Sequence changes in a small protein binder against a bacterial dTTP/UTP pyrophosphatase

The surface under study is a patch of the target where a loop leads into a helix, with strands lying alongside. The loop and helix offer greasy side chains, both aliphatic and aromatic. The strands offer exposed backbone and several lysines, so the patch is oily in one part and positively charged in another. The target is a bacterial dTTP/UTP pyrophosphatase, and the binder is a single chain of 74 residues.

Target sequence: MKGLDKLGKIILASKSPRRKEILEKINLDFKVVPSNIIEDFDRTNPSVFVQICANEKAKKVSLANHKNYVIGADTVVVLNKKILGKPQDINESQKMLESLSGKVHKVFTGVSVQNIDKKIKKSFYCMTEVELNKISKEIIEYYIKNYNPCDKAGSYGIQDWFSSQIKKINGCYYNVMGLPLSKVFKCLFELSMNNLNTK
Starting binder sequence: MDDIDLSKFSSDELLELLRILKKIINKYLDENWPLNEQPDAPDLEQSDDPYVRFFFRTYALAFRTYNEYKLQQQ

Here is the predicted structure of the unmutated complex.
Amino acid sequence: MKGLDKLGKIILASKSPRRKEILEKINLDFKVVPSNIIEDFDRTNPSVFVQICANEKAKKVSLANHKNYVIGADTVVVLNKKILGKPQDINESQKMLESLSGKVHKVFTGVSVQNIDKKIKKSFYCMTEVELNKISKEIIEYYIKNYNPCDKAGSYGIQDWFSSQIKKINGCYYNVMGLPLSKVFKCLFELSMNNLNTK
Amino acid sequence: MDDIDLSKFSSDELLELLRILKKIINKYLDENWPLNEQPDAPDLEQSDDPYVRFFFRTYALAFRTYNEYKLQQQ
């Protein structure tokens, strides 16, 4: 994308292969530098706290990379105002997917775009509703056994076999996957246009 | 950009501060916005209301300071 080339090489402050894959869809010139931020505590207000975490991830990487635009992100899954983390084991994974079965849950991703030298700090979030089919225990057991989803919040990946169990998405698919691509692109494009107005 | 210095507090003290600030922030957000209409966090860090600005900035600073301590212990 020629307009975004004016931003230079962007840094993704995330080790998530899904976020990397999402940015690759727009042919962004970027590299990955993980933040390694520790997320030790409960996040009961998801819209604010995903943005705080995304900001800290981007800031940590920005401090070592003053000239670059850095993107940080954080994603949580919410059912009935309760944040669903990564399950600790197969039993928790089973219970978590049973609780989501036949219901609507929300996925929040916070995003931060920072550049220290240019004194830029942009932050936003995206919420997406996901409705699941009613899913039998046998199907849940099959999914857990064959796809090992314990490394994901909510114990599923929207981009894998579990997509067969999704009834409806109201919002951004890529937000559920881990990065709201259209909002990220808009943010980057606006920054590139403002760069042309700099004396 | 830090309005206060948290470096003299232990990681346990920072955790307790984070818990208290989270309760205050959550109560404020619940009273003022539905969950899906809440403003972006940086806007609240720059709020015209000095109390809102203080709580959000202090939470962000405590979060950063706590993470710095935990990373140093590794």

In the target's numbering, the loop runs through Ile37, Phe41 and Thr44, the helix carries Val48, Phe49, Ile52 and Glu56, and the strands include Lys106, Lys121 and Tyr125. Structures and outcomes alike are computer predictions judged at the interface, not measurements. The starting binder is not placed on the target with any confidence, so its contacts cannot be read. It serves as the first working design, and each step below is compared with the working design of that moment.

Step 1 changes leucine 29 to methionine, in a binder loop, and tyrosine 59 to valine, in the binder's second helix. Predicted binding is about the same, and the working design stays as it was. Neither version has a reliable placement, so no contacts explain the result. The first change swaps one greasy side chain for another; the second removes an aromatic ring and its hydroxyl.

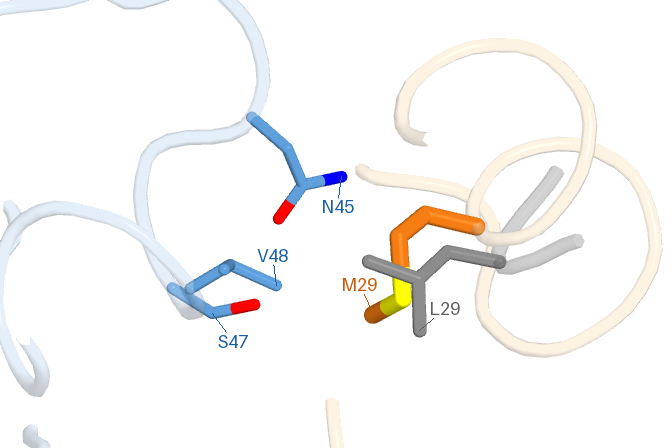
Leucine 29 to methionine on the binder, with the old side chain gray, the new one orange and target residues Asn45, Ser47 and Val48 blue. In every panel, a dashed line is a polar contact in that particular model; the text counts only contacts that most of the models share.

Step 2 changes asparagine 67 to isoleucine and lysine 70 to leucine, both in the binder's second helix. The variant is predicted to bind worse, and the working design is kept. Both changes replace a polar side chain with a greasy one, and lysine 70 also gives up a positive charge. With no dependable placement before or after, the contacts cannot say which loss matters.

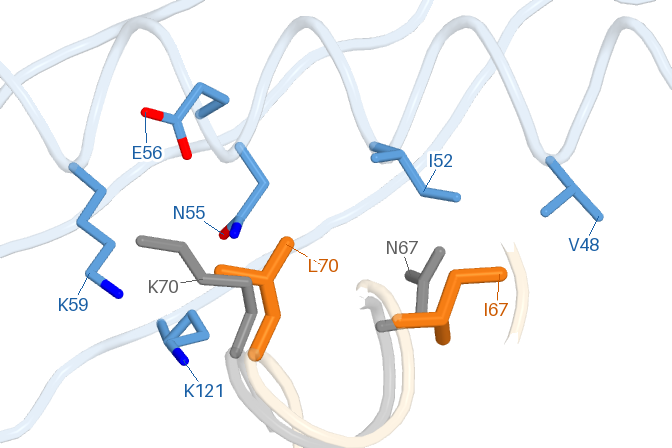
Asparagine 67 to isoleucine and lysine 70 to leucine, with the old binder laid onto the new pose, near target residues Val48, Ile52, Asn55, Glu56, Lys59 and Lys121.

Step 3 changes tryptophan 33 to proline, in a binder loop, and arginine 64 to glutamate, in the second helix. By the model, this version is less likely to bind, so it is set aside. The first change removes a large aromatic side chain, and the second reverses a charge. Again there is no trustworthy pose on either side of the comparison, and the cause stays open.

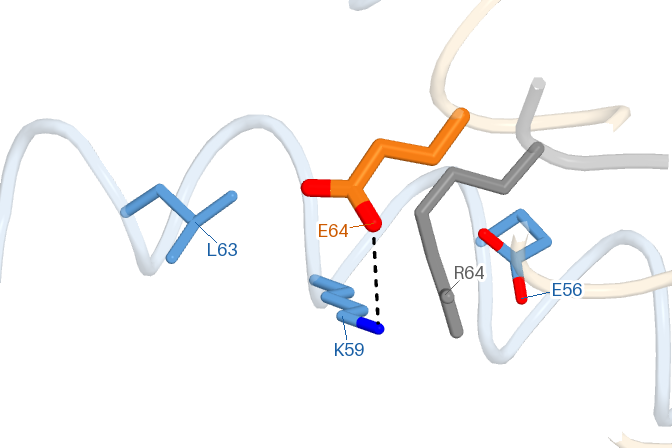
Arginine 64 to glutamate on the binder, near target residues Glu56, Lys59 and Leu63.

Step 4 changes phenylalanine 56 to valine and leucine 71 to asparagine, both in the second helix. Predicted binding is far stronger, and this variant becomes the working design. The binder now has a readable placement: valine 56 rests against the target's Val48 and Ile52, while asparagine 71 makes only slight contact with the target's Ile38 and Lys60. A greasy side chain at 56 plausibly suits that greasy part of the target's helix, but the two changes arrive together and the gain cannot be divided between them.

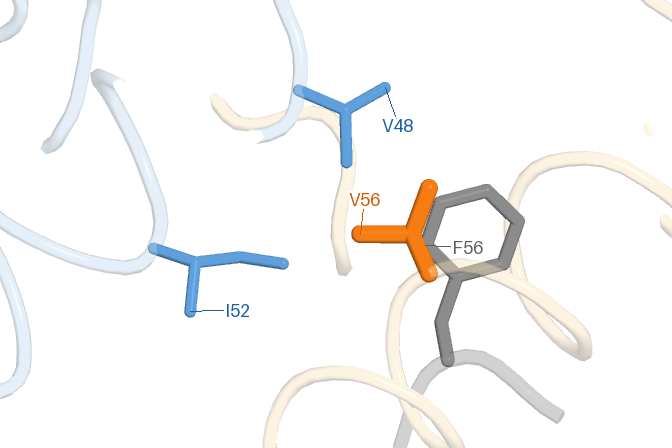
Phenylalanine 56 to valine on the binder, near target residues Val48 and Ile52.

Step 5 changes tyrosine 59 to tryptophan and phenylalanine 63 to isoleucine, neighbors on the second helix. The pair is predicted to bind worse, and the working design stands. Tyrosine 59 had hydrogen-bonded to the backbone of the target's Asp42; tryptophan loses that bond, though it touches Phe41, Thr44, Val48, Phe49 and Ile52. Phenylalanine 63 had lain against Ile37, Phe41, Phe49, Ile52, Cys53 and Glu56, whereas isoleucine keeps only Phe41. The smaller side chain at 63 probably leaves part of the greasy surface uncovered.

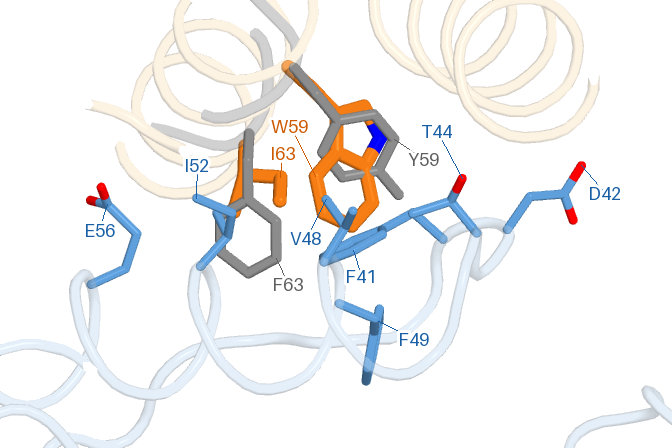
Tyrosine 59 to tryptophan and phenylalanine 63 to isoleucine, near target residues Phe41, Asp42, Thr44, Val48, Phe49, Ile52 and Glu56.

Step 6 changes alanine 41 to valine and glutamate 45 to arginine, both in the binder loop that runs along the target's strands. Predicted binding is far weaker, and the change is not carried forward. Glutamate 45 had formed a salt bridge with the target's Lys121 and a hydrogen bond with Asn55; arginine barely meets Asn55. Valine 41 still touches Tyr125 but loses the backbone bond to Gln51, and the whole binder shifts. Placing a positive charge where a negative one had paired with Lys121 likely hurts.

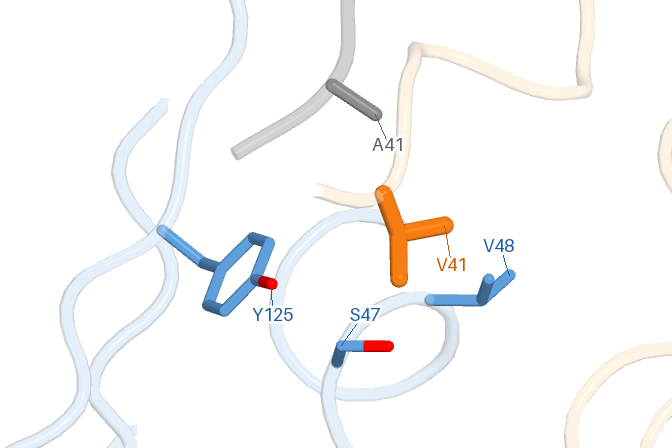
Alanine 41 to valine, with the old binder laid onto the new pose, near target residues Ser47, Val48 and Tyr125.

Step 7 changes tyrosine 59 to phenylalanine and phenylalanine 63 to tyrosine, in effect moving a hydroxyl along the second helix. The model makes this version far less likely to bind, and the working design is unchanged. Phenylalanine 59 still covers the target's Phe49 and Ile52 but loses the bond to the backbone of Asp42. Tyrosine 63 gains a bond to the backbone of Ile38, yet no longer touches Phe49 or Ile52. The hydroxyl seems better placed at 59 than at 63, though the two were moved together.

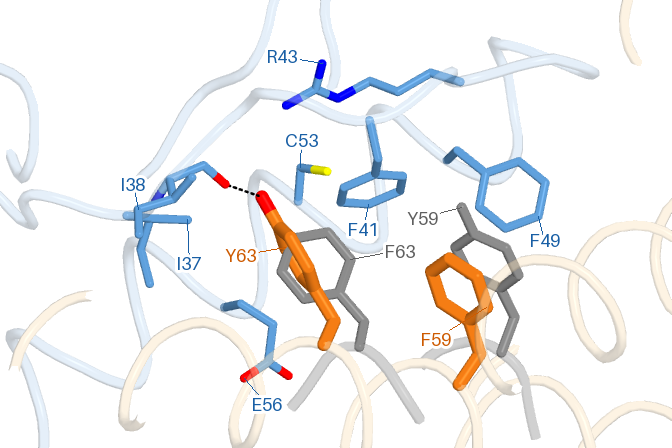
Tyrosine 59 to phenylalanine and phenylalanine 63 to tyrosine, near target residues Ile37, Ile38, Phe41, Arg43, Phe49, Cys53 and Glu56.

Step 8 changes glutamate 45 to alanine, in the loop, and arginine 64 to proline, in the second helix. It is predicted to bind far worse and is dropped. In the working design, glutamate 45 pairs with the target's Lys121, and arginine 64 pairs with Glu56 despite sitting close to the like-charged Lys59. The variant has no reliable placement. Neither new side chain carries a charge, so both salt bridges become impossible, which is a likely part of the loss.

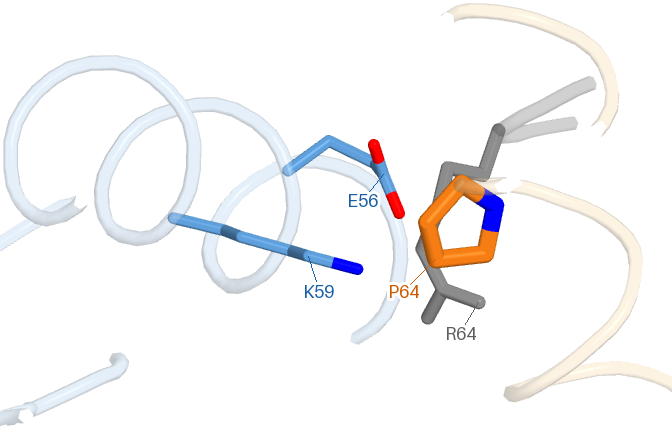
Arginine 64 to proline on the binder, near target residues Glu56 and Lys59.

Step 9 changes proline 39 to alanine, aspartate 40 to isoleucine, tyrosine 59 to methionine and asparagine 67 to valine. Predicted binding drops by a large margin, leaving the working design in place. Before, proline 39 shares a backbone pairing with the target's Met127, aspartate 40 forms a salt bridge with Lys183, and tyrosine 59 and asparagine 67 bond to the backbones of Asp42 and Ile38. Afterwards the pose is unreliable. Methionine and valine cannot make those side-chain hydrogen bonds, which may contribute, but four changes at once leave the blame shared.

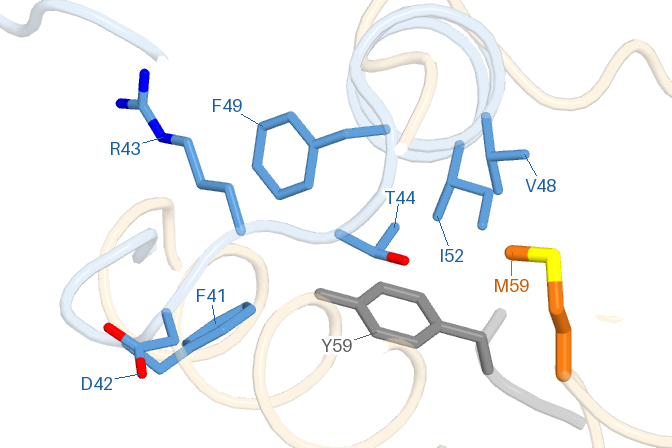
Tyrosine 59 to methionine, with the variant laid onto the earlier design's pose, near target residues Phe41, Asp42, Arg43, Thr44, Val48, Phe49 and Ile52.

Step 10 changes asparagine 36 to serine and alanine 41 to tyrosine, both in the loop. The result is far weaker predicted binding, and the working design remains. Asparagine 36 had touched the target's Pro46 and Phe108 and bonded to Lys106 through its own backbone; serine only grazes Tyr125 and Met127. Tyrosine 41 reaches Gln51 and Ile52 but loses its backbone pairing with Tyr125, and the binder shifts. The bulk of tyrosine at 41 may be what this close-running loop cannot accommodate.

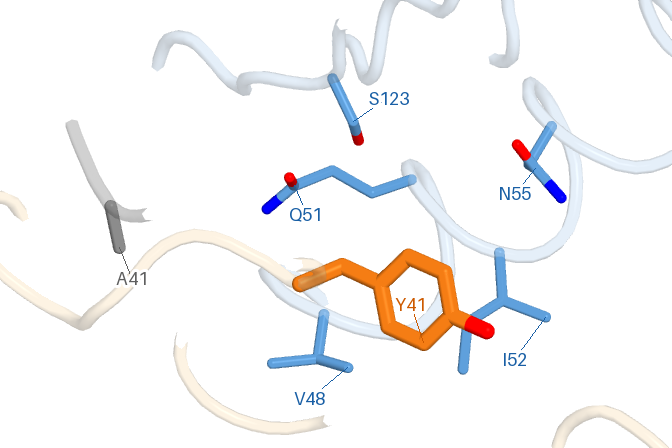
Alanine 41 to tyrosine, with the old binder laid onto the new pose, near target residues Val48, Gln51, Ile52, Asn55 and Ser123.

Step 11 changes proline 39 to alanine and aspartate 43 to glutamate, again in the loop. The variant is far less likely to bind, by the model, and goes no further. Proline 39 pairs through its backbone with the target's Met127, while aspartate 43 pairs with Ser123 in the same way and forms a salt bridge with Lys121. Confidence in the placement is lost. Glutamate keeps the charge and is merely longer, so the contacts do not explain so large a fall.

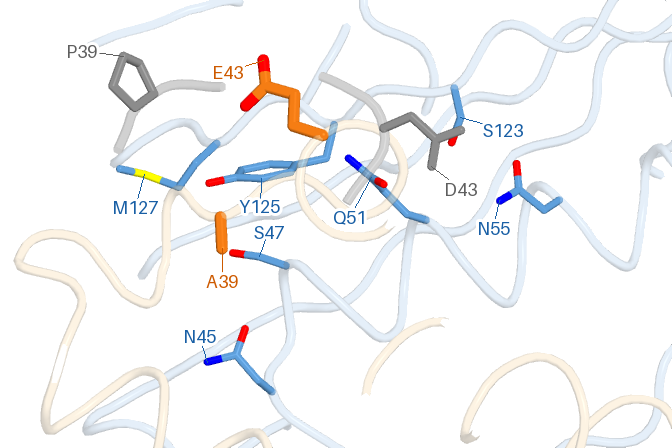
Proline 39 to alanine and aspartate 43 to glutamate, with the variant laid onto the earlier design's pose, near target residues Asn45, Ser47, Gln51, Asn55, Ser123, Tyr125 and Met127.

Step 12 changes glutamate 37 to leucine, in the loop, and asparagine 67 to isoleucine, in the second helix. Binding is predicted to be far worse, and the working design holds. Glutamate 37 makes only light contact with the target's Lys106 and Met127. Asparagine 67 does more, lying against Ile37 and Ile38 and bonding to the backbone of Ile38. Isoleucine is greasy enough for those neighbors but cannot make that bond, a probable reason for some of the loss. No dependable pose remains to test this.

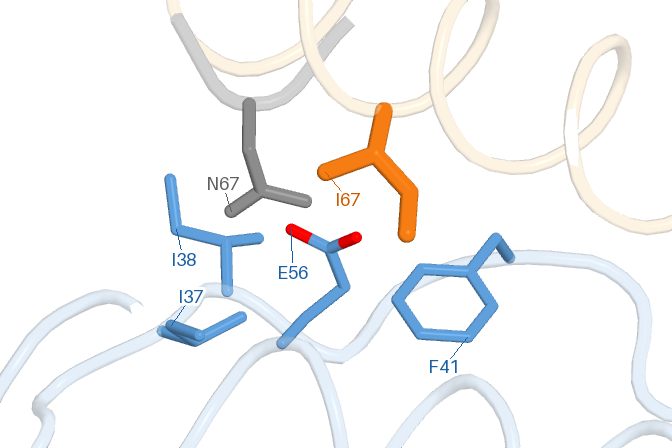
Asparagine 67 to isoleucine on the binder, near target residues Ile37, Ile38, Phe41 and Glu56.

Step 13 changes asparagine 36 to lysine and proline 39 to methionine, both in the loop. Predicted binding is far weaker, and neither change is kept. Asparagine 36 sits beside the target's Pro46, Phe108 and Lys106, and proline 39 pairs with the backbone of Met127. The new version cannot be placed reliably. A lysine at 36 brings a positive charge close to Lys106, which probably repels it; the share due to methionine 39 is unknown.

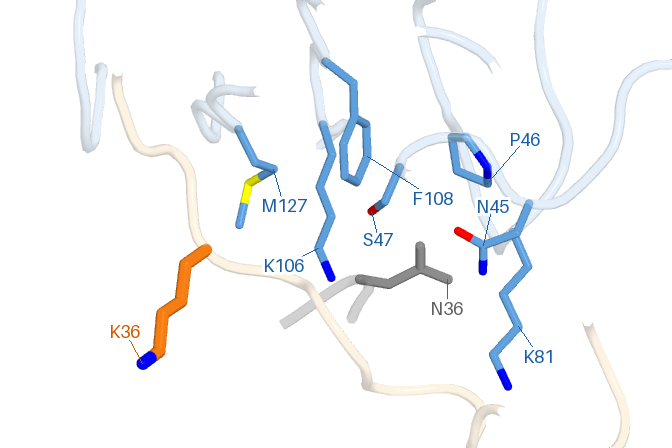
Asparagine 36 to lysine, with the variant laid onto the earlier design's pose, near target residues Asn45, Pro46, Ser47, Lys81, Lys106, Phe108 and Met127.

Step 14 changes alanine 41 to glycine, in the loop, and asparagine 67 to glutamine, in the second helix. This version is predicted to bind better and becomes the working design. Glycine 41 keeps the backbone pairing with the target's Tyr125 but gives up the bond to Gln51. Glutamine 67 keeps its contacts with Ile37 and Ile38 and its bond to the backbone of Ile38, and also reaches Glu56. The longer side chain, still polar at its end, probably helps. Elsewhere, lysine 70 gains a salt bridge with Asp40, while aspartate 43 loses the one with Lys121.

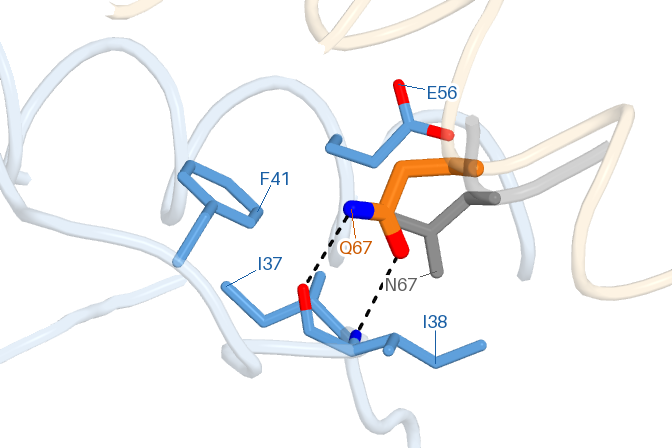
Asparagine 67 to glutamine on the binder, near target residues Ile37, Ile38, Phe41 and Glu56.

Step 15 changes aspartate 40 to tryptophan and proline 42 to glycine, in the loop, with valine 56 to phenylalanine and glutamine 72 to arginine in the second helix. Predicted binding is stronger again, and all four changes enter the working design. Tryptophan 40 touches the target's Cys126 and Lys183, as aspartate did, and glycine 42 keeps the backbone bond to Gln51. Arginine 72 has no steady contact. Phenylalanine 56, the starting residue restored, covers Gln51 and Ile52 as well as Val48. Its larger greasy surface may help, but the gain belongs to the group.

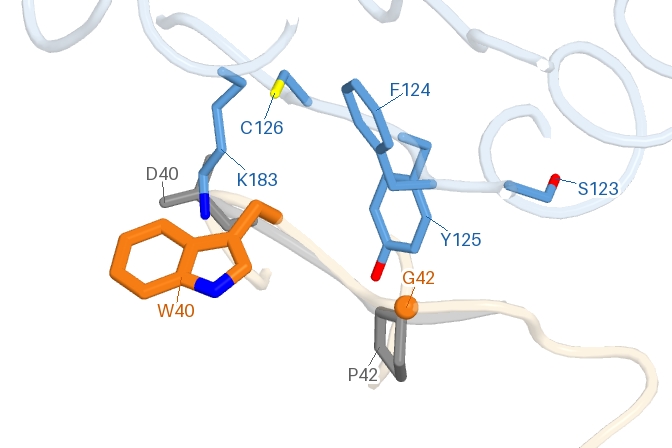
Aspartate 40 to tryptophan and proline 42 to glycine, near target residues Ser123, Phe124, Tyr125, Cys126 and Lys183.

Step 16 changes asparagine 32 to alanine and tryptophan 40 to aspartate, both in loops. Predicted binding is essentially level, so the working design is retained. Asparagine 32 had bonded to the target's Lys81; alanine loses that but bonds to Asn45 through its backbone. Tryptophan 40 had lain against Cys126 and Lys183, whereas aspartate forms a salt bridge with Lys183. One kind of contact seems to stand in for the other, although lysine 22 also loses its salt bridge with Asp42.

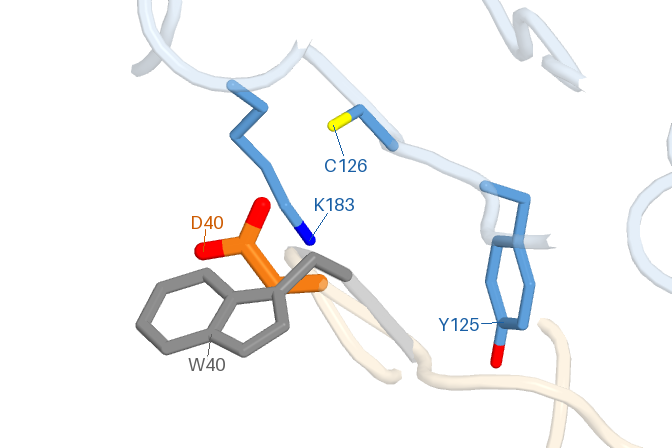
Tryptophan 40 to aspartate on the binder, near target residues Tyr125, Cys126 and Lys183.

The steps end here, and the best design is the one from step 15. It is predicted to bind far better than the starting binder, with a confidently modelled interface.

Final binder sequence: MDDIDLSKFSSDELLELLRILKKIINKYLDENWPLNEQPWGGDLEQSDDPYVRFFFRTYALAFRTYQEYKNRQQ

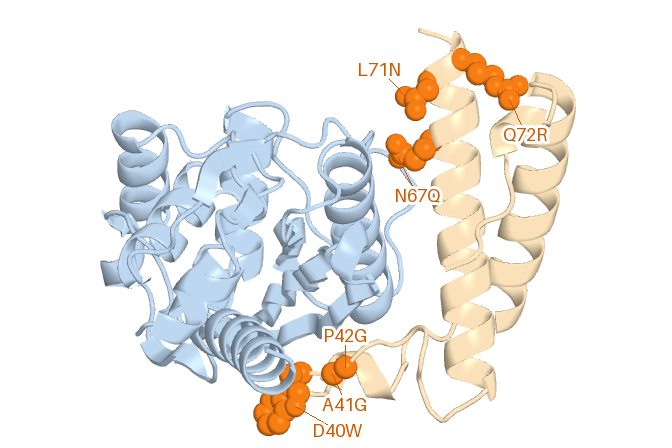
The whole final complex, with the target pale blue, the binder pale orange and the side chains that differ from the start shown as orange spheres.

What the predictions favor on this target is a greasy helix face with a few well-placed polar groups, beside a loop that pairs with the strands. On the helix, tyrosine 59 and phenylalanine 63 cover Phe41, Phe49 and Ile52, and tyrosine also bonds to the loop backbone. Once the binder is placed, every replacement tried at either position accompanies a loss, though never alone. Position 56 wants a greasy side chain; valine and phenylalanine both appear in improved designs. Position 67 wants a polar side chain that can bond to the backbone of Ile38: glutamine serves, while isoleucine and valine appear only in weaker variants. Arginine 64 faces Glu56, and both glutamate and proline there come with losses.

In the loop, position 41 favors something small, with valine and tyrosine best avoided. Glutamate 45 suits Lys121, and alanine or arginine in its place accompanies a large loss. Proline 39 and asparagine 36 are safest left alone, although their replacements were always tested alongside other changes. Position 40 is more forgiving, since tryptophan and aspartate both find a use for Lys183. The predictions therefore advise against extra positive charge near the target's lysines, bulk at position 41, and purely greasy side chains where the helix must bond to the target's backbone.